User: The target is an RNA ligase/cyclic nucleotide phosphodiesterase family protein from Saponaria officinalis, and the binder is an antibody Fv.

Target sequence: MTTNDAEKYAPFAIWGIPSENVKDRIEIINRALREEFGGPKLDPHLTVVGMTSLTRADALKRFNAACQGLKAYPAHTKGVSIGSSFWQCVYVLLDTNPEVMETSAHCRKHFGYTSDMDTPYMPHMSLLYANLTNEEKQKALEKANALDDQFGDLGFTIDRLELWITDANETLSSWEKVDEFHLQKHCH

Starting antibody: VH: QVQLVESGGGVVQPGRSLRLSCAASGFTLSDYSMHWVRQAPGKGLEWVAVIRKRGGKKYYTDSVKGRFTISRDNSKNTLYLQMNTLRAEDTAVYYCARRIHRPYFDNVYSLDVWGKGTTVTVSS VL: DIQMTQSPSSLSASVGDRVTITCRASQSVNFALNWYQQKPGKAPKLLIYAALFLESGVPSRFSGSGSGTDFTLTISSLQPEDFATYYCQQSYTARLTFGGGTKVEIK

The predicted pose of the binder on its target:
């Protein structure tokens, strides 16, 4: 019996997974961008709760509790953008509609975040992770828009949450899916 | 381009008051939570106060509570620290610092821009 | 308030050495931990944010690790410009706290 079987802490995140057609469009864009600019293959997702230091057992318990009764919810893209780092290189912003914002706040509360923490949420889905110059980022933005000119203004559904271990390793080789939950459909 | 410049330090006797200023350029001060951090001679960094962007909620370290007031004037893009009833232990270099939230990392805040500091000496 | 304990308070090292500095929080701060470098007479400079992530423009010889209560800053191969004092700082609460600092000196 090892002394640390139950007590390892890891960086857990909750991801929202877009519908299959949106995942496919992200994968096409990401592949084309990587072919020109480099960077690792990414799994399409929306971060719902960012990295949180938990044990595996606690993360699973909290994830299950957070997901109970949650419903599939609408999202809408709001332009492709570029950022200032490897982790925010080329991405699509999402509209801050109530369902997107409330689902994140609900899940964050289950993961131990409180209302007195100044934790603004900027919903987005990454299209490329890479270390690029400003000129290269502008070219990547133009390429993304040329590849799919409707992607920056698209309604879709998030119908699955996933629990992941993530870290700061730019190869993404230590990222691991731990669990998933399929959200209930709205019938009305 | 983004810059913070403190002023208003000096030598004062115990019990007196000083007002420190921190002029911001290259960004809009009221869009950020702003902090004061001090460093006594030969000592480490000590957080003093914060004024939050939303609502302007303010927090202070216990040793200055009731004596110091953090404030800002948005029309002048300037942060202030009013220091009343000064004591010898308030002697320090005072830095203003900007707090930045890192998007995509819900729980990450850091002090990304610091001023050069202004020196306050409380001595009889 | 959350107490931050740094170790060691000082160390002597040579150019090229691997340097490790630790920081312990009195309660979990999750990933809300920053590392700063301060040279004499200068303002602190942010090195590492979120315990793990390099600030833009910081050399890759710097790295951060840990979460919760135990954190480490590592300099893989010390350079002449790295002789400075290093501070950890939690931002889990609005009332920030700093570690006591670790002075890295020339051996």
């Amino acid at each position: 019996m090892t002394t640390n079987d139950a007590e390892k802490y890891a960086p857990f995140a909750i991801w929202g997974i877009p519908s299959e057609n949106v995942k496919d469009r992200i994968e096409i864009i990401n592949r084309a961008l990587r072919e020109e600019f480099g960077g690792p293959k990414l799994d399409p997702h929306l971060t719902v709760v960012g990295m949180t230091s938990l044990t595996r057992a606690d993360a699973l318990k909290r994830f299950n509790a957070a997901c109970q009764g949650l419903k599939a919810y609408p999202a809408h893209t709001k332009g492709v953008s570029i950022g200032s780092s490897f982790w925010q290189c080329v991405y699509v912003l999402l509209d801050t509609n109530p369902e997107v914002m409330e689902t994140s706040a609900h899940c964050r509360k289950h993961f131990g975040y409180t209302s007195d923490m100044d934790t603004p949420y900027m919903p987005h889905m990454s299209l490329l992770y890479a270390n690029l110059t400003n000129e290269e980022k502008q070219k990547a933005l133009e390429k993304a828009n040329a590849l799919d000119d409707q992607f920056g203004d698209l309604g879709f559904t998030i119908d699955r949450l996933e629990l992941w271990i993530t870290d700061a390793n730019e190869t993404l080789s230590s990222w691991e899916k731990v669990d998933e939950f399929h959200l209930q459909k709205h019938c009305h | 381009q983004v810059q913070l410049v403190e002023s208003g330090g000096g030598v004062v006797q115990p019990g007196r008051s000083l007002r420190l200023s921190c002029a911001a350029s290259g960004f809009t001060l009221s869009d950020y939570s702003m902090h004061w951090v001090r460093q006594a001679p030969g000592k480490g960094l000590e957080w003093v106060a914060v004024i939050r962007k939303r609502g302007g909620k303010k927090y202070y370290t216990d040793s200055v509570k009731g004596r110091f007031t953090i404030s800002r004037d948005n029309s002048k893009n300037t942060l202030y620290l009013q220091m009343n009833t000064l004591r010898a232990e308030d002697t320090a270099v005072y830095y203003c610092a900007r707090r930045i939230h890192r998007p995509y990392f819900d729980n990450v805040y850091s002090l990304d821009v610091w001023g050069k500091g202004t020196t306050v000496t409380v001595s009889s | 308030d959350i107490q931050m304990t740094q170790s060691p308070s000082s160390l002597s090292a040579s150019v090229g050495d691997r340097v490790t500095i630790t920081c312990r929080a009195s309660q979990s701060v999750n990933f809300a931990l920053n590392w700063y470098q301060q040279k004499p007479g200068k303002a602190p400079k942010l090195l590492i944010y979120a315990a793990l992530f390099l600030e833009s423009g910081v050399p890759s010889r710097f790295s951060g690790s840990g979460s919760g209560t135990d954190f480490t800053l590592t300099i893989s191969s010390l350079q002449p410009e790295d002789f400075a004092t290093y501070y950890c700082q939690q931002s889990y609460t609005a009332r920030l706290t700093f570690g006591g600092g670790t002075k890295v000196e020339i051996k």

Where is the site?

Reply: It is mostly loops, including Gly50 to Met51, Trp87 to Gln88, Gly112 to Thr119 and Asp167 to Ala168, alongside strand residues Val49, Thr52 and Ser53 and helical Arg108. Antibody residues are marked HC (heavy chain) or LC (light chain) and numbered sequentially along each chain; unmarked residues are the target's. All structures and binding changes here are computed predictions, unconfirmed by measurement.

User: What happens with HC Asn107Met, LC Phe31Leu and LC Phe53Leu together?

Reply: Computed binding goes down sharply. Originally, HC Asn107 in CDR-H3 meets Tyr113, LC Phe31 in CDR-L1 covers Pro11 and Met51 to Ser53, and LC Phe53 in CDR-L2 touches Met51, Trp87 and Ala168. The candidate has no reliable placement, and no substitution can be singled out.

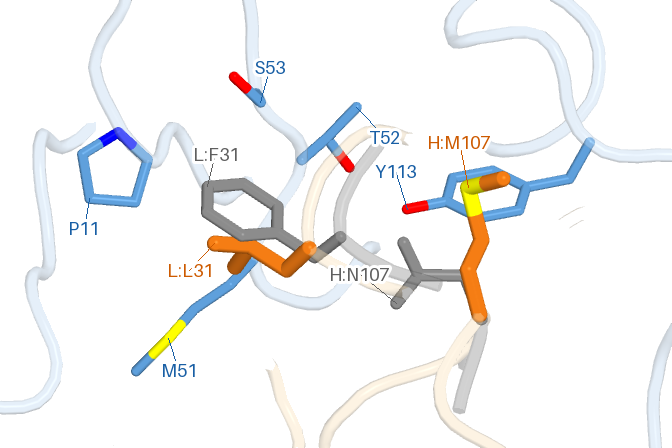
LC Phe31Leu and HC Asn107Met near Pro11, Met51, Ser53 and Tyr113, with old side chains gray, new ones orange and target residues blue. Each close-up shows one of several predicted models, with close polar atoms joined by dashes; the description keeps to bonds found in a majority of the models.

User: What about HC Tyr109Asn, LC Asn30Tyr and LC Phe53Leu?

Reply: The calculation strongly disfavors them. HC Tyr109 normally hydrogen-bonds to the Asp118 backbone, and LC Asn30 to the Ser53 backbone and Tyr113. Swapping large and small side chains might disrupt these bonds, but the new pose is too uncertain to tell.

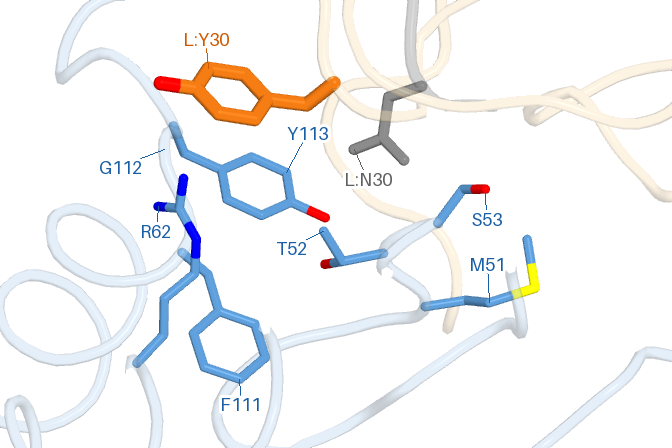
LC Asn30Tyr near Thr52, Ser53 and Tyr113.

User: And HC Tyr104Leu?

Reply: Computed binding goes up greatly, making this the best design so far. The CDR-H3 tyrosine rests against Gln88, whereas leucine nestles against Met51 and Trp87 and forms a backbone-to-backbone hydrogen bond with Met51. A smaller nonpolar side chain probably lets the loop seat better, outweighing the bonds lost by HC Tyr109 to Asp118 and LC Asn30 to Tyr113.

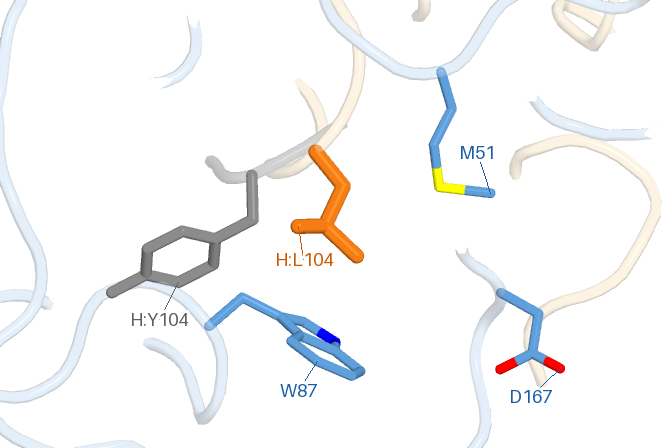
HC Tyr104Leu near Met51, Trp87 and Asp167, with the old binder laid onto the new pose.

User: From there, how do HC Arg52His, HC Arg99His and HC Asn107Trp fare?

Reply: They are predicted to be very harmful. Mostly uncharged histidines give up the salt bridges from HC Arg52, in CDR-H2, to Asp116 and Asp118, and from HC Arg99 to Asp118. The tryptophan adds contact with Thr52, but the pose shifts and HC Leu104 loses its backbone bond. Charge or bulk could be responsible.

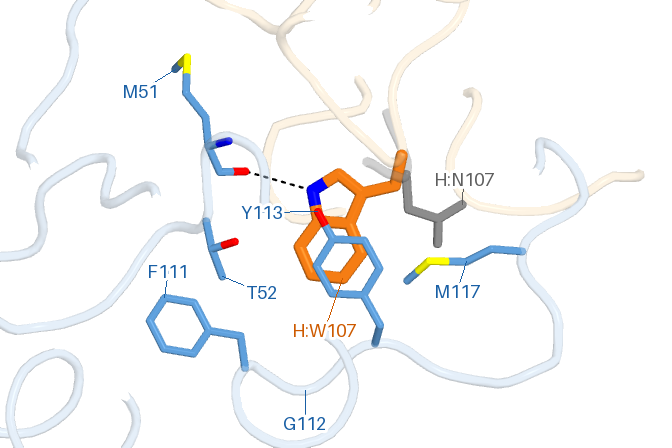
HC Asn107Trp near Thr52, Tyr113 and Met117.

User: How about HC Leu104Ile, HC Asp106Asn and LC Phe53Leu?

Reply: Computed binding goes down. Isoleucine keeps Trp87 but loses Met51, backbone bond included. Asparagine keeps the aspartate's hydrogen bond to the Gly50 backbone and adds one to Tyr113, but leaves Arg108. LC Leu53 only grazes Trp87 and Ala168. Any of these losses may matter.

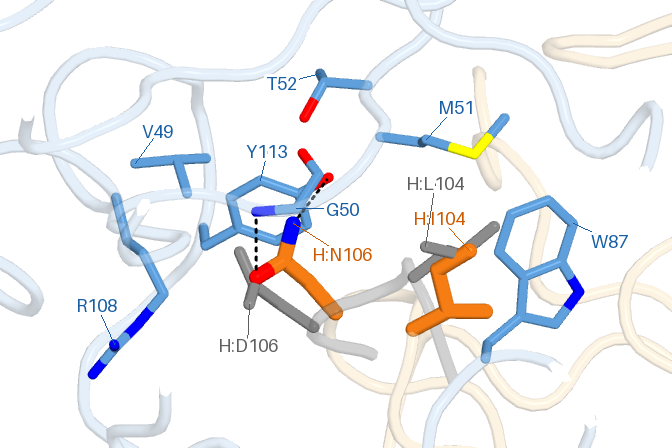
HC Asp106Asn and HC Leu104Ile near Gly50, Met51, Trp87, Arg108 and Tyr113.

User: What does HC Pro103Thr do?

Reply: It is heavily disfavored by the calculation. Both residues lie against Gln88, so the contacts do not explain it. Proline's rigidity may hold CDR-H3 in shape.

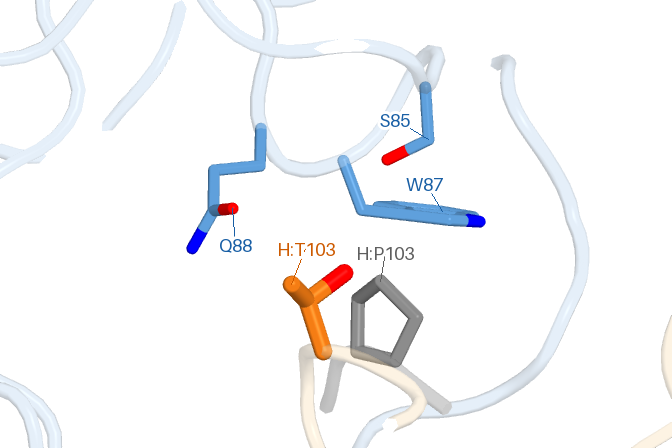
HC Pro103Thr near Ser85, Trp87 and Gln88.

User: And LC Phe31Leu alone?

Reply: It is predicted to be helpful and joins HC Tyr104Leu in the best design so far. Leucine keeps Ser53 but gives up Pro11, Met51 and Thr52. Meanwhile HC Leu104 reaches Ala168 and HC Asp106 reaches Met117, though HC Asp106 leaves Val49 and LC Phe53 leaves Trp87. Removing the ring perhaps lets CDR-H3 settle better.

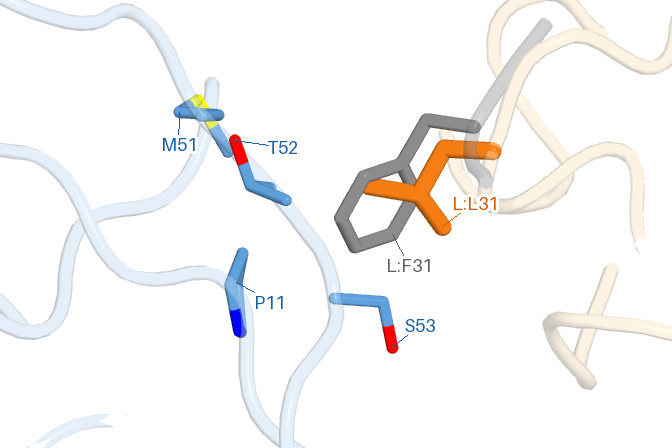
LC Phe31Leu near Pro11, Met51, Thr52 and Ser53.

User: What if HC Lys53His, HC Asp106Val and LC Asn30Ser are added?

Reply: Computed binding goes down steeply. HC Lys53 has no lasting target contact, while HC Asp106 and LC Asn30 bond to the Gly50 and Ser53 backbones. Valine's side chain cannot hydrogen-bond and serine's is shorter, but without a dependable pose the cause stays open.

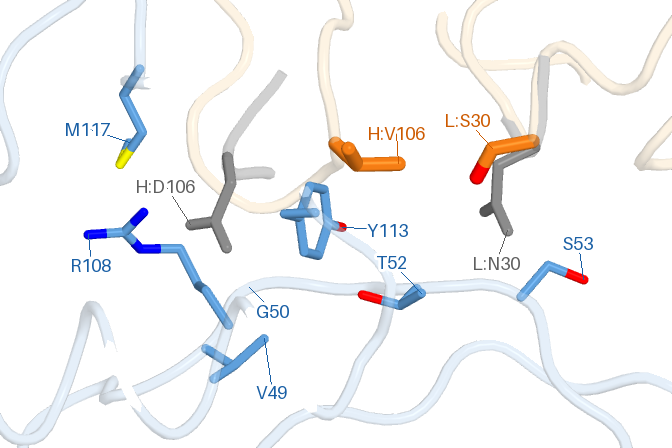
HC Asp106Val and LC Asn30Ser laid onto the earlier pose, near Gly50, Ser53 and Arg108.

User: How does LC Phe53His fare?

Reply: The calculation disfavors it. Phenylalanine touches Met51, Asp167 and Ala168, while histidine retains only Ala168. A polar ring may suit this partly nonpolar spot less well.

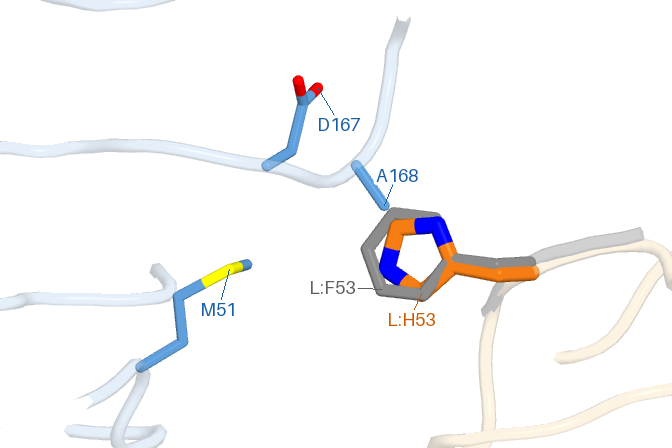
LC Phe53His near Met51, Asp167 and Ala168.

User: What about LC Leu31Phe, LC Phe53Leu and LC Thr93Ser?

Reply: Together they are predicted to be harmful. LC Phe31 regains Pro11, Met51 and Thr52, LC Leu53 keeps only Ala168, and LC position 93 in CDR-L3 makes no steady contact either way. The result fits the earlier preference for LC Leu31 without isolating it.

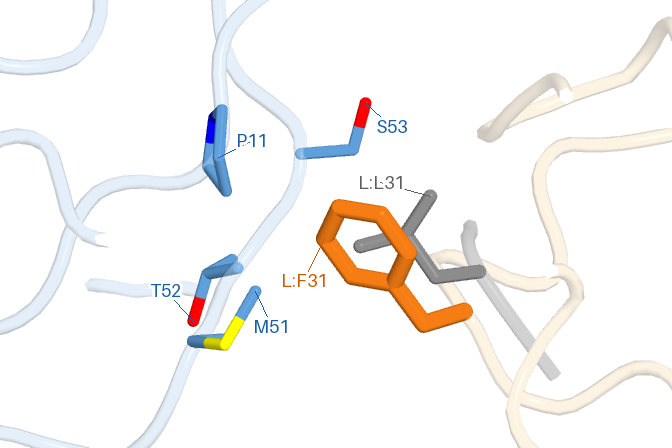
LC Leu31Phe near Pro11, Met51, Thr52 and Ser53.

User: And LC Tyr49Phe, in the framework?

Reply: It is predicted to be harmless, with computed binding about level, and is not carried forward. Tyrosine skims Ala168 and phenylalanine sits more firmly against it, so the hydroxyl seems unimportant.

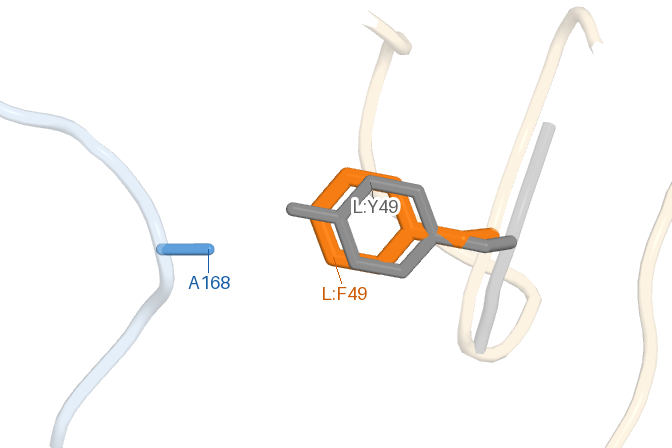
LC Tyr49Phe beside Ala168.

User: What happens with LC Asn30Asp?

Reply: Computed binding goes down a long way. Asparagine hydrogen-bonds to the Ser53 backbone, whereas aspartate only brushes Met51 to Ser53 and Tyr113. Their shapes are similar, so the likely cause is trading a hydrogen-bond donor for a negative charge.

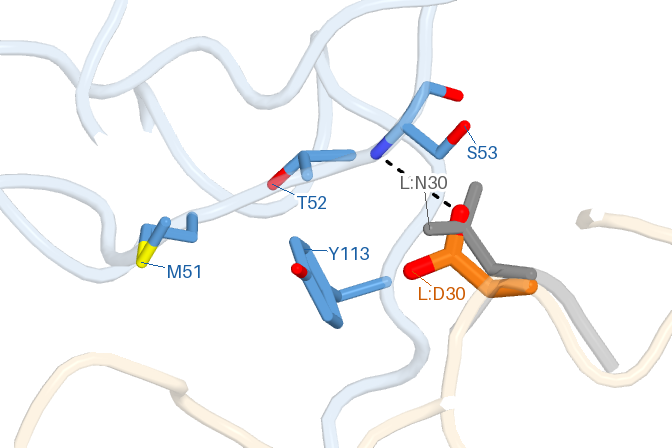
LC Asn30Asp near Met51, Thr52, Ser53 and Tyr113.

User: And HC Leu104Tyr?

Reply: This reversal is strongly disfavored by the calculation. Leucine fits against Met51, Trp87 and Ala168, while the tyrosine candidate cannot be placed with confidence. That agrees with the idea that the ring is too bulky here.

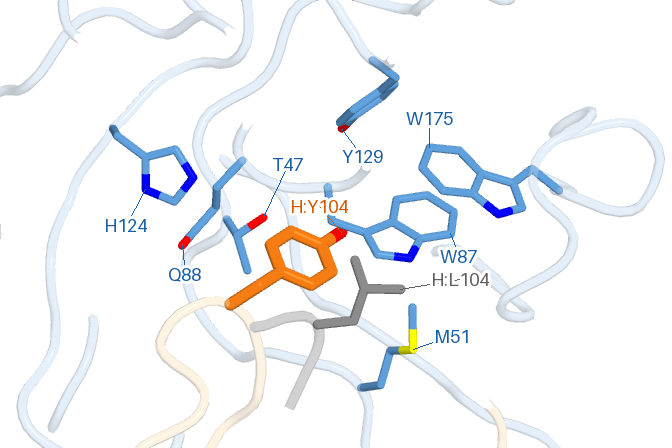
HC Leu104Tyr near Met51, Trp87, Gln88 and Trp175.

User: What about HC Phe105Tyr?

Reply: It is predicted to be very harmful. Either ring meets Met51, but HC Asp106 loses Met117, LC Phe53 loses Asp167, and HC Tyr109 loses a hydrogen bond to the Thr119 backbone. The added hydroxyl may nudge the interface out of position.

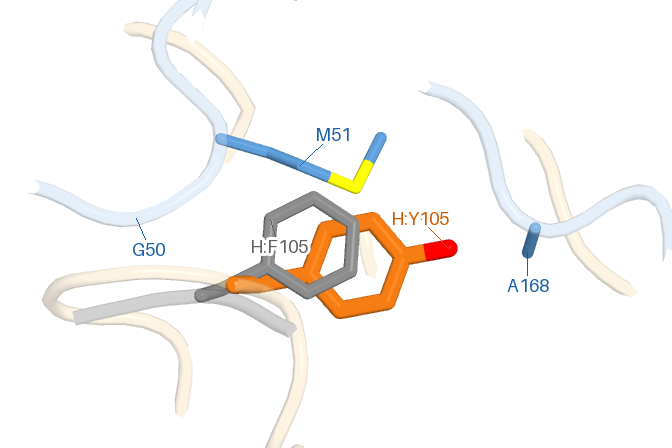
HC Phe105Tyr near Gly50, Met51 and Ala168.

User: How does LC Leu31Lys do?

Reply: Computed binding goes down sharply. Leucine rests against Ser53, but lysine yields no trustworthy pose. A charge may be poorly tolerated near nonpolar Pro11 and Met51.

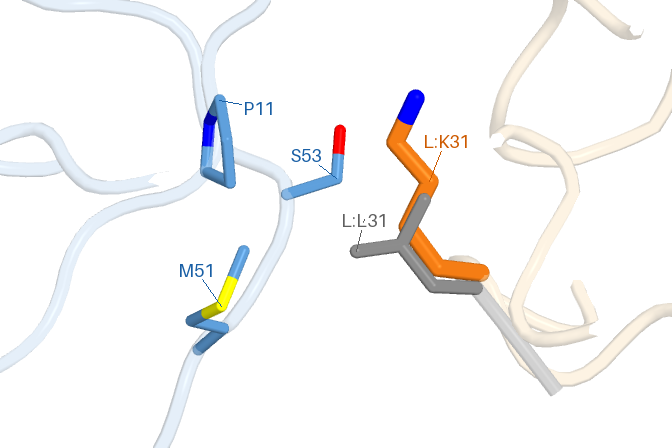
LC Leu31Lys laid onto the earlier pose, near Pro11, Met51 and Ser53.

User: What about HC Asp106Ile, HC Tyr109Asn and LC Leu31Ala?

Reply: The calculation heavily disfavors them. Isoleucine gains Val49 and a backbone bond with Met51 but loses the Gly50 hydrogen bond. HC Asn109 hardly reaches Asp118 and Thr119, where tyrosine lies close. LC Ala31 touches Thr52 and Ser53, while LC Asn30 and framework LC Ser67 lose their bonds to Ser53. These polar losses plausibly add up.

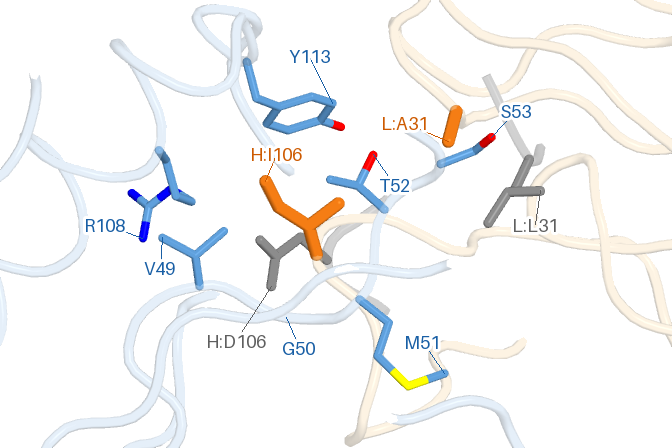
HC Asp106Ile and LC Leu31Ala near Val49 to Ser53, Arg108 and Tyr113.

User: And HC Arg52Leu, HC Arg99Lys and LC Phe53Ile?

Reply: Computed binding goes up, and these substitutions are kept. HC Leu52 still touches Asp118 without the salt bridge, while HC Lys99 preserves its own bridge to that residue. LC Ile53 keeps only Ala168, as histidine did, so those contacts alone cannot explain the difference. HC Asn107 and HC Tyr109 gain hydrogen bonds to the Ser115 and Asp118 backbones, and LC Tyr92 meets Tyr113. These may help, but no single substitution can be credited.

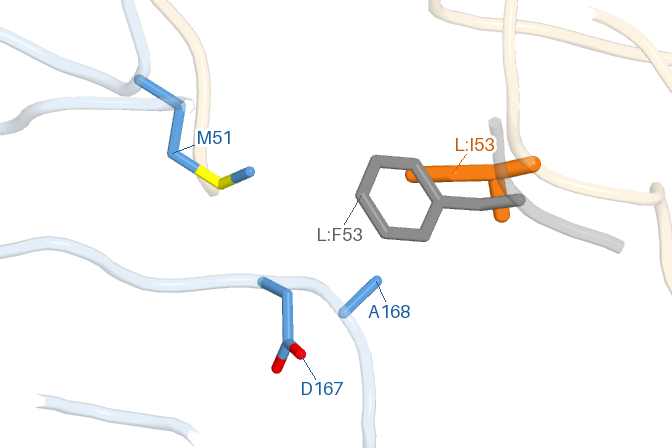
LC Phe53Ile near Met51, Asp167 and Ala168.

User: Which design is best overall?

Reply: That last candidate, carrying HC Arg52Leu, HC Arg99Lys, HC Tyr104Leu, LC Phe31Leu and LC Phe53Ile. Its computed binding is far above the start's, and its interface is predicted with confidence.

Final antibody: VH: QVQLVESGGGVVQPGRSLRLSCAASGFTLSDYSMHWVRQAPGKGLEWVAVILKRGGKKYYTDSVKGRFTISRDNSKNTLYLQMNTLRAEDTAVYYCARKIHRPLFDNVYSLDVWGKGTTVTVSS VL: DIQMTQSPSSLSASVGDRVTITCRASQSVNLALNWYQQKPGKAPKLLIYAALILESGVPSRFSGSGSGTDFTLTISSLQPEDFATYYCQQSYTARLTFGGGTKVEIK

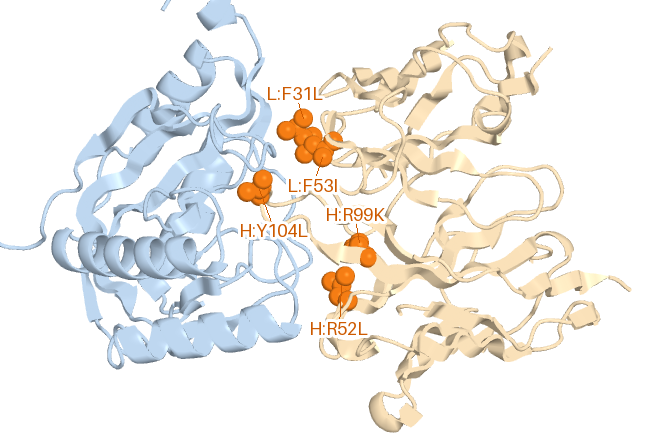
The final complex, with the target pale blue, the binder pale orange and side chains that differ from the start as orange spheres.

User: What does this target want from a binder?

Reply: The predictions favor a CDR-H3 fitted closely around Met51 and Trp87, with rigid HC Pro103, nonpolar HC Leu104 bonding backbone to backbone with Met51, and HC Phe105 alongside. In the light chain, they favor leucine at LC position 31 and neutral LC Asn30 bonding to Ser53, supported by LC Ser67.

The best design also has HC Asp106 bonding to Gly50 and forming a salt bridge with Arg108, positive HC Lys99 opposite Asp118, and HC Asn107, HC Tyr109 and LC Tyr92 along Tyr113 to Thr119. These preferences are less certain, since none is tested alone.

The predictions argue against threonine at HC position 103, tyrosine at HC positions 104 and 105, aspartate at LC position 30, lysine or phenylalanine at LC position 31, and histidine at LC position 53. Overall, they favor a close nonpolar fit and intact hydrogen bonds to the target's backbone over extra bulk.